The target is a response regulatory domain-containing protein from Actinomycetes.

Target sequence: MTNVLVLGRERHLVDASIAIITENGFQAIGVTRDEEAFALLDTGQFAAVLVGSGVEFASRPPVKRHAAPHGTVVLEARRVPMQTVQEHVRDEIVPQLRQL

Starting antibody Fv, with heavy (HC) and light (LC) chains each numbered sequentially: VH: EVQLVESGGGLVQPGGSLRLSCAASGFSFSDGETNWVRQAPGKGLEWVGEINPNGLIPTTHYAESVKGRFTISRDDSKNSLYLQMNSLKTEDTAVYYCARELYTFDEDTDEWDFSQPWGQGTTVTVSS VL: DIVMTQTPLSLSVTPGQPASISCKSSQSLELSESNTNLNWVLQKPGQSPQRLIYEASNRDSGVPDRFSGSGSGTDFTLKISRVEAEDVGVYYCMQFFYSQTFGQGTKLEIK

Modelled complex:
């Protein structure tokens, strides 16, 4: 079972992303703080981590550093004009999860 | 030494094609986001597009003014990025730069250092 | 697209004096309390652009501490505490909230 960590800054957007990911047959949990994400990534239990578009530039290299030892794939969400977070996750993130 | 070098510019007629290259040394394109930015003569900077190596398949995004005509790709064996420009217009005349996000961990301070190396640019002239 | 408006478009400064450049965006560039999608870029005469400030207020590696960025929401400022001859060039603010767009530039000259 593919297990996905979602890191974002706004809880409601994290929860929306989790809902789409679980609807598509994956398992997901979400956090909003870097230290929580690092601790979870260090367990090695995740196939992927989705980094929300609201996550600071300075936080992204540490996430990649924590993910790399476990082979956890880092997926970075982007803001796309005229696309909701749910549409972005469904149309652009879920297809990548299926490649795992 | 981190270095980016653009090449492939030249004179081309409207409707023609060119392929620009951005060669990297001192780092790998597979590790971070790279952008193409252009500057028309006497004008300001304009973003052209990006390639983000994150995930299983690198993703690309483009400015509306070039979408459908320009394609960014990479060749990891040559540590190079390419900008394929098709259906060129006179308004595509510019100096084209590549610029790369670079993060290095400084073990002495336990902090990340951030920089953005840019190449020297390559000139594209679209004229009949 | 998000429109970036810089003021002034041209600035002439006596060496050793401060300079201030304003950048306004057509919509908020903040995604979180500490995530502000605004950079400052300098292009010196005859040179490639170079980033000075990322995420509104953070200096890139090697950028002198006389450069500082501030602001939030839609209003941002780049300050140079003491202008030096090497600071001559065109300064751009740049947003990366959606695609990416640059301001029109502010040309800094020494008088």
């Amino acid at each position: 079972m593919t297990n996905v960590l979602v890191l974002g800054r706004e809880r409601h957007l994290v929860d929306a992303s989790i809902a789409i990911i679980t609807e598509n047959g994956f398992q997901a949990i979400g956090v909003t703080r870097d230290e929580e994400a690092f601790a979870l990534l260090d367990t090695g239990q995740f196939a992927a981590v989705l980094v929300g578009s609201g996550v600071e530039f300075a936080s992204r290299p540490p996430v990649k550093r924590h993910a790399a030892p476990h082979g956890t794939v880092v997926l970075e969400a982007r803001r796309v004009p005229m696309q909701t977070v749910q549409e972005h996750v469904r149309d652009e993130i879920v297809p990548q999860l299926r490649q795992l | 030494e981190v270095q980016l070098v653009e090449s492939g510019g030249g004179l081309v007629q409207p409707g023609g094609s060119l392929r620009l290259s951005c060669a990297a040394s001192g780092f790998s394109f597979s590790d971070g986001e790279t952008n193409w930015v252009r500057q028309a003569p006497g004008k300001g900077l304009e973003w052209v597009g990006e390639i983000n190596p994150n995930g299983l398949i690198p993703t690309t995004h483009y400015a509306e003014s070039v979408k459908g005509r320009f394609t960014i790709s990479r060749d990891d064996s040559k540590n190079s990025l390419y900008l394929q420009m098709n259906s060129l217009k006179t308004e595509d005349t510019a100096v084209y730069y590549c610029a790369r996000e670079l993060y290095t961990f400084d073990e002495d301070t336990d902090e990340w250092d951030f920089s953005q190396p840019w190449g020297q640019g390559t000139t594209v002239t679209v004229s009949s | 697209d998000i429109v970036m408006t810089q003021t002034p478009l041209s600035l002439s400064v006596t060496p050793g004096q401060p300079a201030s450049i304003s950048c306004k965006s057509s919509q908020s560039l903040e995604l979180s309390e500490s995530n502000t999608n605004l950079n400052w870029v300098l292009q010196k005469p005859g040179q490639s652009p170079q980033r000075l400030i990322y995420e509104a207020s953070n200096r890139d590696s090697g950028v002198p501490d006389r450069f500082s960025g501030s602001g939030s929401g839609t209003d941002f400022t780049l300050k140079i505490s003491r202008v030096e001859a090497e600071d001559v060039g065109v300064y751009y603010c740049m947003q990366f909230f959606y695609s990416q767009t640059f301001g029109q530039g502010t040309k800094l000259e020494i008088k």

All structures and effects on binding here are computed rather than measured, so they may be mistaken.

Round 1. What does LC Phe97Met, in CDR-L3, do to the starting design?

Prediction: The modelled interaction gets weaker, and the start remains the incumbent. The phenylalanine lies against target Arg79, whereas the methionine variant cannot be placed reliably. A flat ring probably supports arginine better than a flexible chain does.

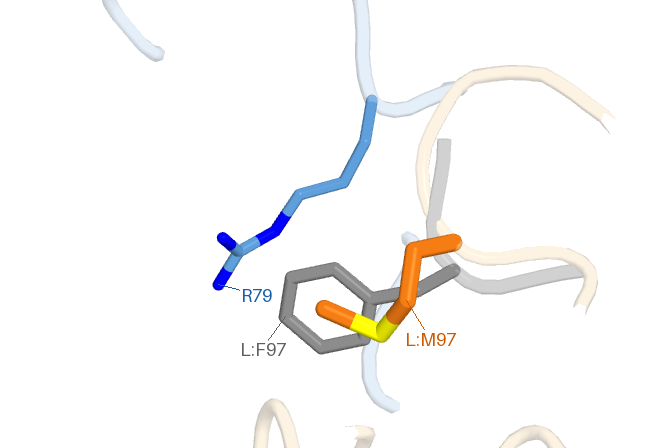
LC Phe97Met overlaid on the earlier pose beside target Arg79, with the old side chain gray, the new one orange and the target blue. Throughout, dashed lines are the polar contacts of just the one model drawn; the text goes by what most predictions agree on, which may be fewer bonds.

Round 2. How does HC Tyr103Ala, which removes a ring from CDR-H3, fare?

Prediction: It comes out ahead and becomes the incumbent. Alanine still touches target Pro61, while HC Leu56 gains contact with target Val73 and HC Glu107 forms a salt bridge to target Arg65. The smaller side chain may let the loops settle closer.

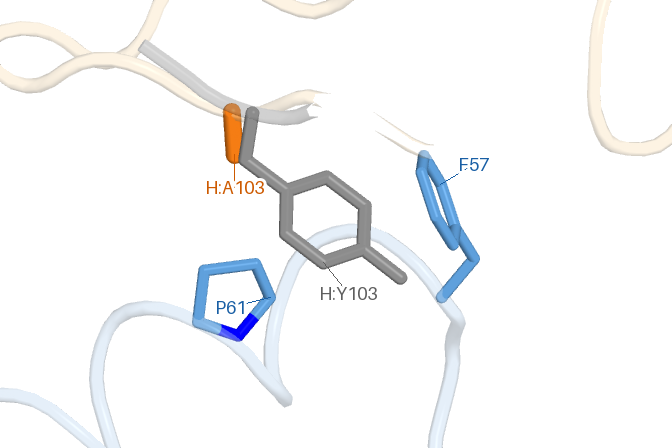
HC Tyr103Ala with target Phe57 and Pro61.

Round 3. What follows from LC Glu55Trp, in CDR-L2?

Prediction: Computed affinity decreases sharply. The glutamate rests against target Glu56 and Phe57 and hydrogen-bonds to the latter's backbone. Tryptophan is bulkier and cannot accept such a bond, which may be why no dependable pose emerges.

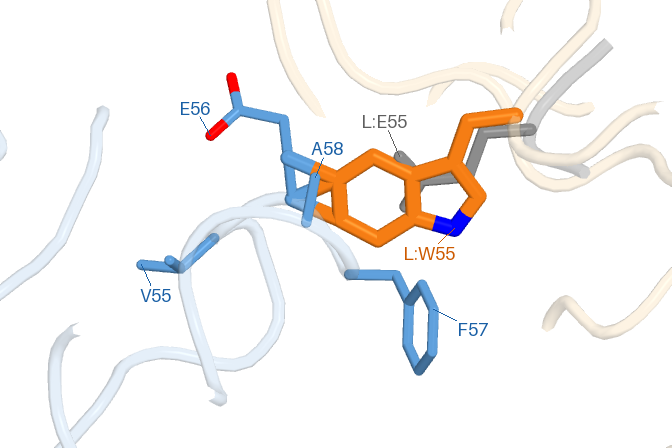
LC Glu55Trp with target Val55, Glu56, Phe57 and Ala58.

Round 4. And a smaller ring at that position, LC Glu55Phe?

Prediction: This too is far inferior by the score, with an uncertain pose. Neither ring can replace the carboxylate's hydrogen bond to the target backbone, suggesting that the site needs a polar acceptor.

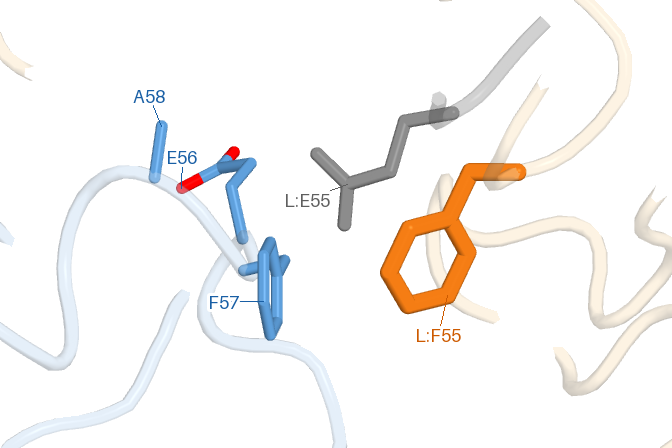
LC Glu55Phe with target Glu56, Phe57 and Ala58.

Round 5. What happens when LC Asn35Gly/Glu55Asp trims both CDR-L1 and CDR-L2?

Prediction: The pair comes out behind. LC Asn35 lies against target Gly54, while glycine instead bonds through its backbone to target Glu56. The aspartate bonds to the backbone of target Phe57 and Ala58 but gives up packing against Glu56, and LC Leu31 leaves target Ser53. New hydrogen bonds apparently do not repay the lost fit, though neither change is tested alone.

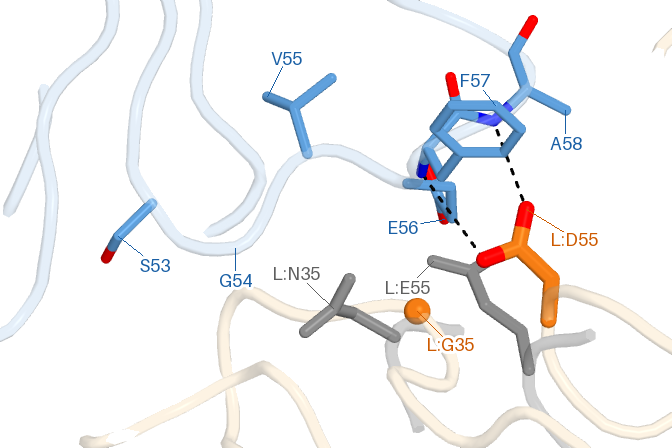
LC Asn35Gly/Glu55Asp along the target stretch from Ser53 to Ala58.

Round 6. How does the more polar combination HC Ala103Ser/LC Tyr98Asp compare?

Prediction: The modelled interaction gets much weaker, and the complex has no trustworthy arrangement. In the incumbent, the alanine meets target Pro61, and the CDR-L3 tyrosine covers target Arg79 and Pro81. Aspartate might seem a natural partner for arginine, but both changes remove nonpolar surface beside a proline, and either could be responsible.

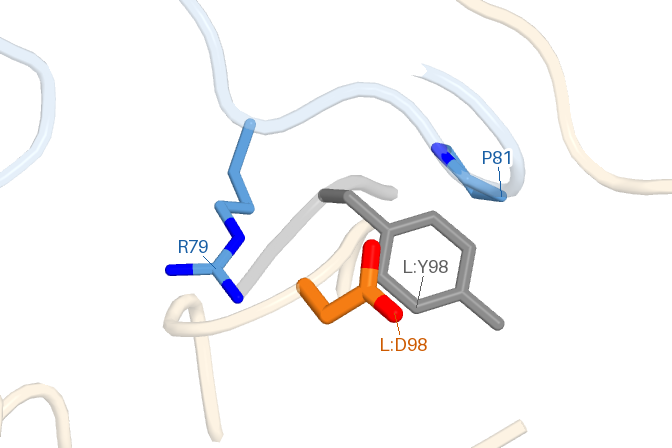
LC Tyr98Asp with target Arg79 and Pro81.

Round 7. What comes of exchanging aromatics in CDR-H3 with HC Trp112Tyr?

Prediction: Expected affinity decreases. Tryptophan spans Pro61, Pro62 and Arg65 on a target helix, but tyrosine reaches only the prolines. The HC Glu107 salt bridge to that arginine also disappears, as does the contact of LC Leu31 with target Ser53. The larger ring may hold the arginine in place.

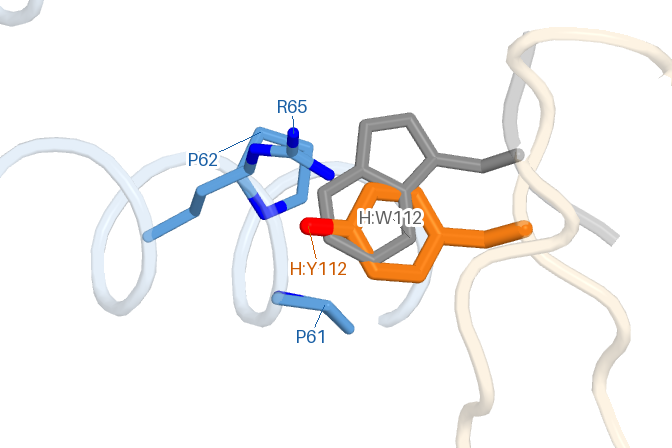
HC Trp112Tyr with target Pro61, Pro62 and Arg65.

Round 8. Where does HC Phe105Trp/LC Tyr98Phe rank?

Prediction: It is inferior by the score. The tryptophan keeps the contact with target Arg65, and the new phenylalanine adds target Val80 to Arg79 and Pro81. Elsewhere, however, HC Leu56, HC Glu107 and LC Leu31 lose target Val73, Arg65 and Ser53, respectively. Together, these conservative changes seem to disturb the wider fit.

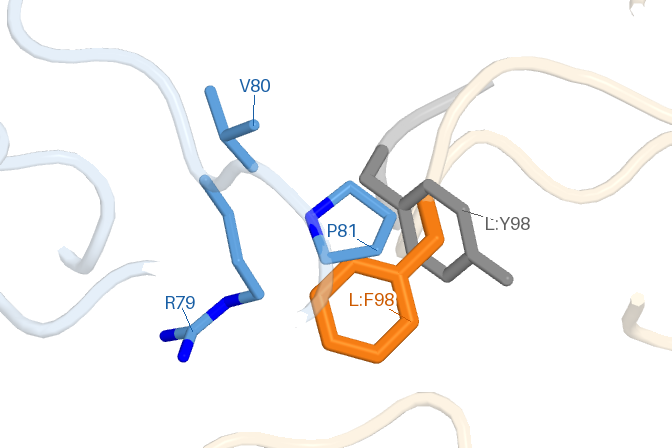
LC Tyr98Phe with target Arg79, Val80 and Pro81.

Round 9. What is the effect of HC Phe105Gln/Phe114Trp, both in CDR-H3?

Prediction: The pair is expected to be strongly deleterious. HC Phe105 leans on target Arg65, and HC Phe114 fits against target Phe57, Ala58 and Pro61. The variant yields no reliable structure, so a missing ring at one site and crowding at the other are only possible explanations.

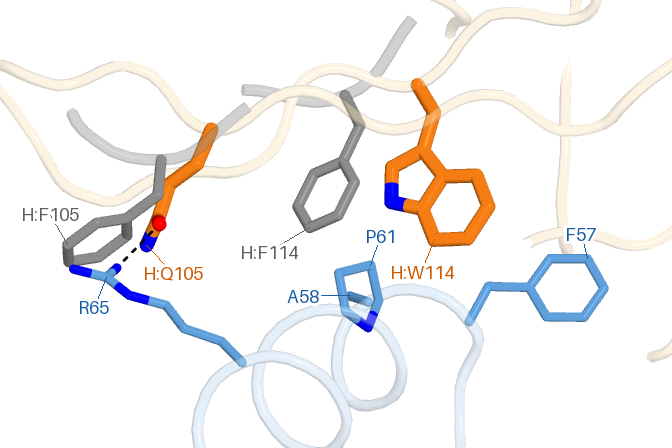
HC Phe105Gln/Phe114Trp with target Phe57, Ala58, Pro61 and Arg65.

Round 10. What about HC Ile57Leu, which moves a side-chain branch in CDR-H2?

Prediction: The change is roughly neutral by the score, so the incumbent stays. Isoleucine only grazes target Gln96 and Gln99, and leucine has no lasting contact, so little seems to depend on this side chain. HC Asn54 gains contact with target Glu76 and HC Gly55 a backbone bond to target Val74, without evident benefit.

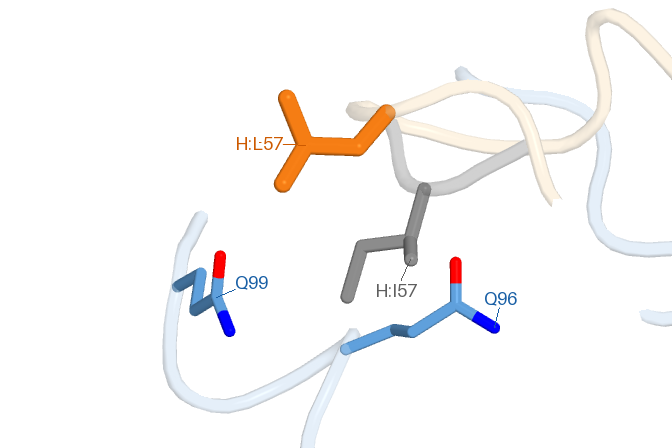
HC Ile57Leu with target Gln96 and Gln99.

Round 11. How does the design respond to an amide in CDR-L1, LC Leu31Gln?

Prediction: Computed affinity increases, and the change joins HC Tyr103Ala in the incumbent. Leucine touches target Ser53, Gly54 and Arg79, while glutamine concentrates on the serine and adds a hydrogen bond to it. An amide plausibly suits this polar loop better. The HC Asn54 and Gly55 contacts seen in round 10 appear here too.

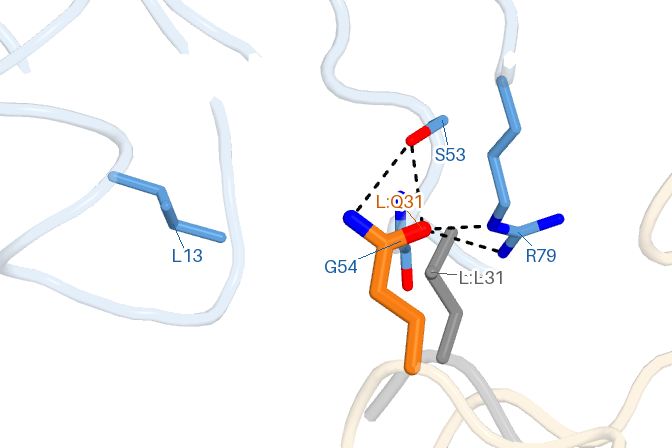
LC Leu31Gln with target Leu13, Ser53, Gly54 and Arg79.

Round 12. What do tyrosines in CDR-H2 and CDR-H3, HC Leu56Tyr/Glu101Tyr, bring?

Prediction: The variant falls far behind. The leucine nestles among target Val73, Gln96, Gln99 and Leu100, with a backbone bond to Gln96, but its replacement keeps only Leu100. HC Tyr101 retains target Phe57 and adds Pro61. Although hydrogen bonds form elsewhere, HC His61 loses its bond to target Arg78, and LC Glu33 approaches the like-charged target Glu10. Poorer packing and repulsion may both contribute, and the changes cannot be judged separately.

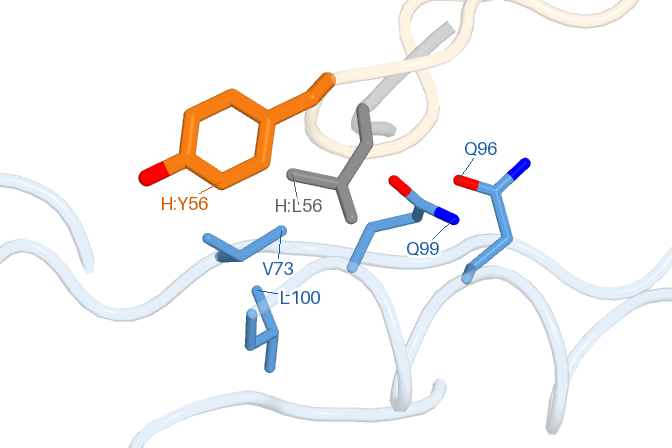
HC Leu56Tyr with target Val73, Gln96, Gln99 and Leu100.

Round 13. How does HC Asn52Lys/Pro58Thr, within CDR-H2, turn out?

Prediction: The modelled interaction gets much stronger, and both changes pass into the incumbent. Their own contacts do not explain this: the asparagine hydrogen-bonds to target Glu76, which lysine merely brushes, and neither proline nor threonine steadily touches the target. HC Glu50 even loses its salt bridge to target Arg78. However, target Gln96 gains a bond from the HC Asn54 backbone and packing from HC Ile57, so the pair may reshape the loop favorably.

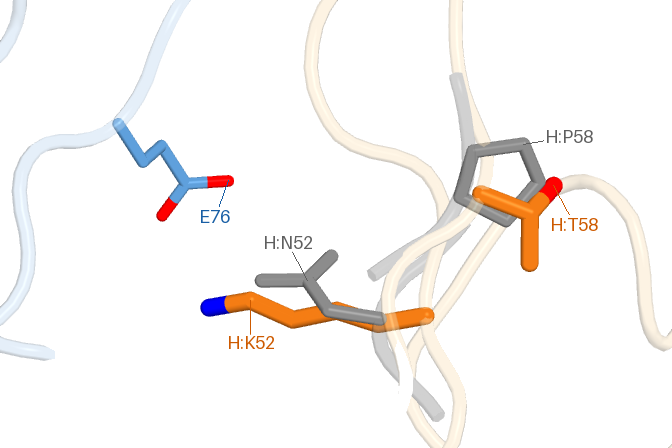
HC Asn52Lys/Pro58Thr with target Glu76.

Round 14. What if HC Gly55His adds a side chain to the same loop?

Prediction: Expected affinity decreases. Glycine bonds backbone to backbone with Val74 on a target strand, whereas histidine only skims target Thr72. Neighboring HC Asn54 also loses its hold on target Glu76 and Gln96, suggesting that the loop is displaced.

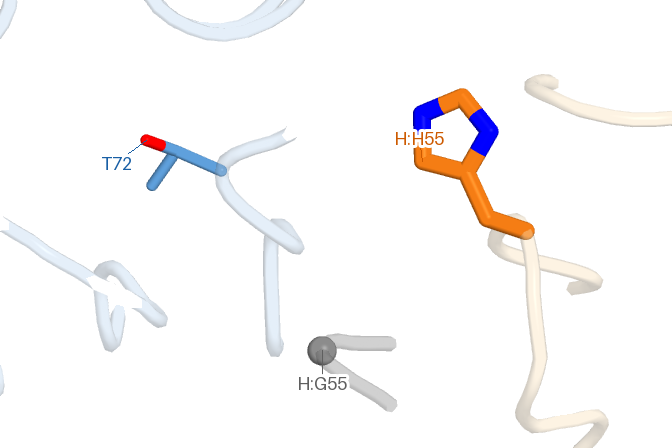
HC Gly55His near target Thr72, with the earlier binder overlaid on the new pose.

Round 15. How do the added rings of HC Gly55Phe/LC Asn35Trp perform?

Prediction: They come out far behind. Phenylalanine reaches target Val73, Leu75 and Leu100 but forfeits the backbone bond to Val74. Tryptophan spreads along target Gly54 to Phe57 but lacks the asparagine's bond to target Arg79. HC Asn54 and Leu56 lose contacts, and HC Lys52 nears the like-charged target Arg60. The extra packing apparently cannot offset these costs.

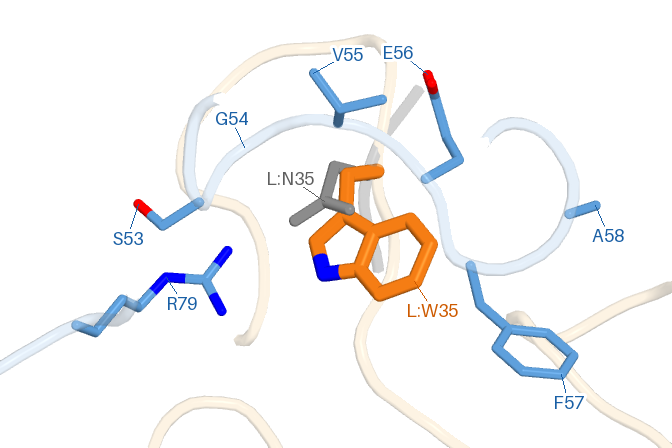
LC Asn35Trp with target Ser53 through Ala58 and Arg79.

Round 16. What does a small side chain do in HC Gly55Ser?

Prediction: It is expected to be strongly deleterious. Serine makes no lasting contact, the bond to target Val74 is gone, and HC Asn54 again releases target Glu76 and Gln96. Bulk alone cannot explain this, so the loop probably needs a backbone shape or close approach that glycine best allows.

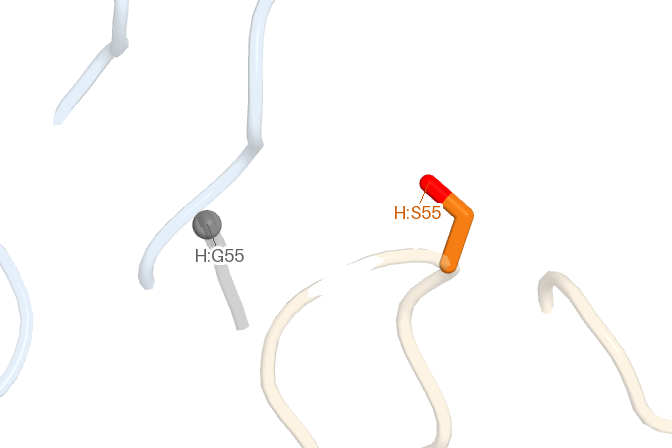
HC Gly55Ser, with the earlier binder overlaid on the new pose and no target residue near enough to draw.

The best design overall carries HC Asn52Lys/Pro58Thr/Tyr103Ala and LC Leu31Gln. It comes out far ahead of the start in the prediction, with a confidently modelled interface.

Final sequence: VH: EVQLVESGGGLVQPGGSLRLSCAASGFSFSDGETNWVRQAPGKGLEWVGEIKPNGLITTTHYAESVKGRFTISRDDSKNSLYLQMNSLKTEDTAVYYCARELATFDEDTDEWDFSQPWGQGTTVTVSS VL: DIVMTQTPLSLSVTPGQPASISCKSSQSLEQSESNTNLNWVLQKPGQSPQRLIYEASNRDSGVPDRFSGSGSGTDFTLKISRVEAEDVGVYYCMQFFYSQTFGQGTKLEIK

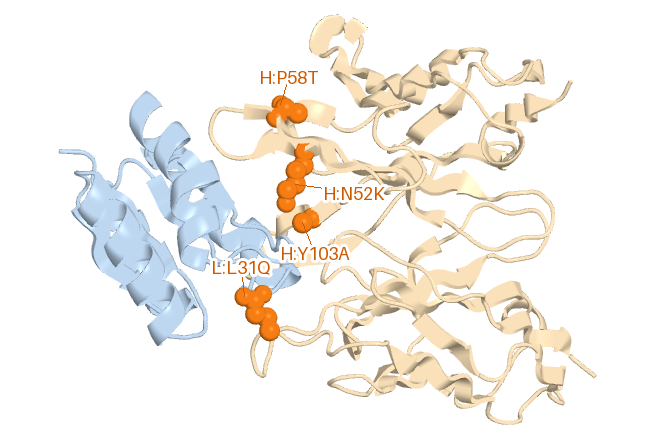
The whole final complex, with the target pale blue, the binder pale orange and side chains that differ from the start as orange spheres.

Against the target helix bearing Phe57, Pro61 and Arg65, the predictions favor aromatic HC Phe105, Trp112 and Phe114, a small HC Ala103, and acidic HC Glu107 opposite the arginine. Along the target's Ser53 to Phe57 stretch, they favor hydrogen-bonding side chains: LC Gln31, Ser34, Asn35 and Glu55. The target loop holding Arg79 and Pro81 appears best served by the rings of LC Phe97 and Tyr98.

In CDR-H2, the predictions favor HC Lys52 and Thr58 as a pair, with HC Gly55 bonding to target Val74, HC Asn54 bridging target Glu76 and Gln96, and aliphatic HC Leu56 against target Val73 and Leu100. They argue against adding a side chain at HC 55, placing a ring at LC 55, shrinking HC Trp112, or giving up the ring at LC 97.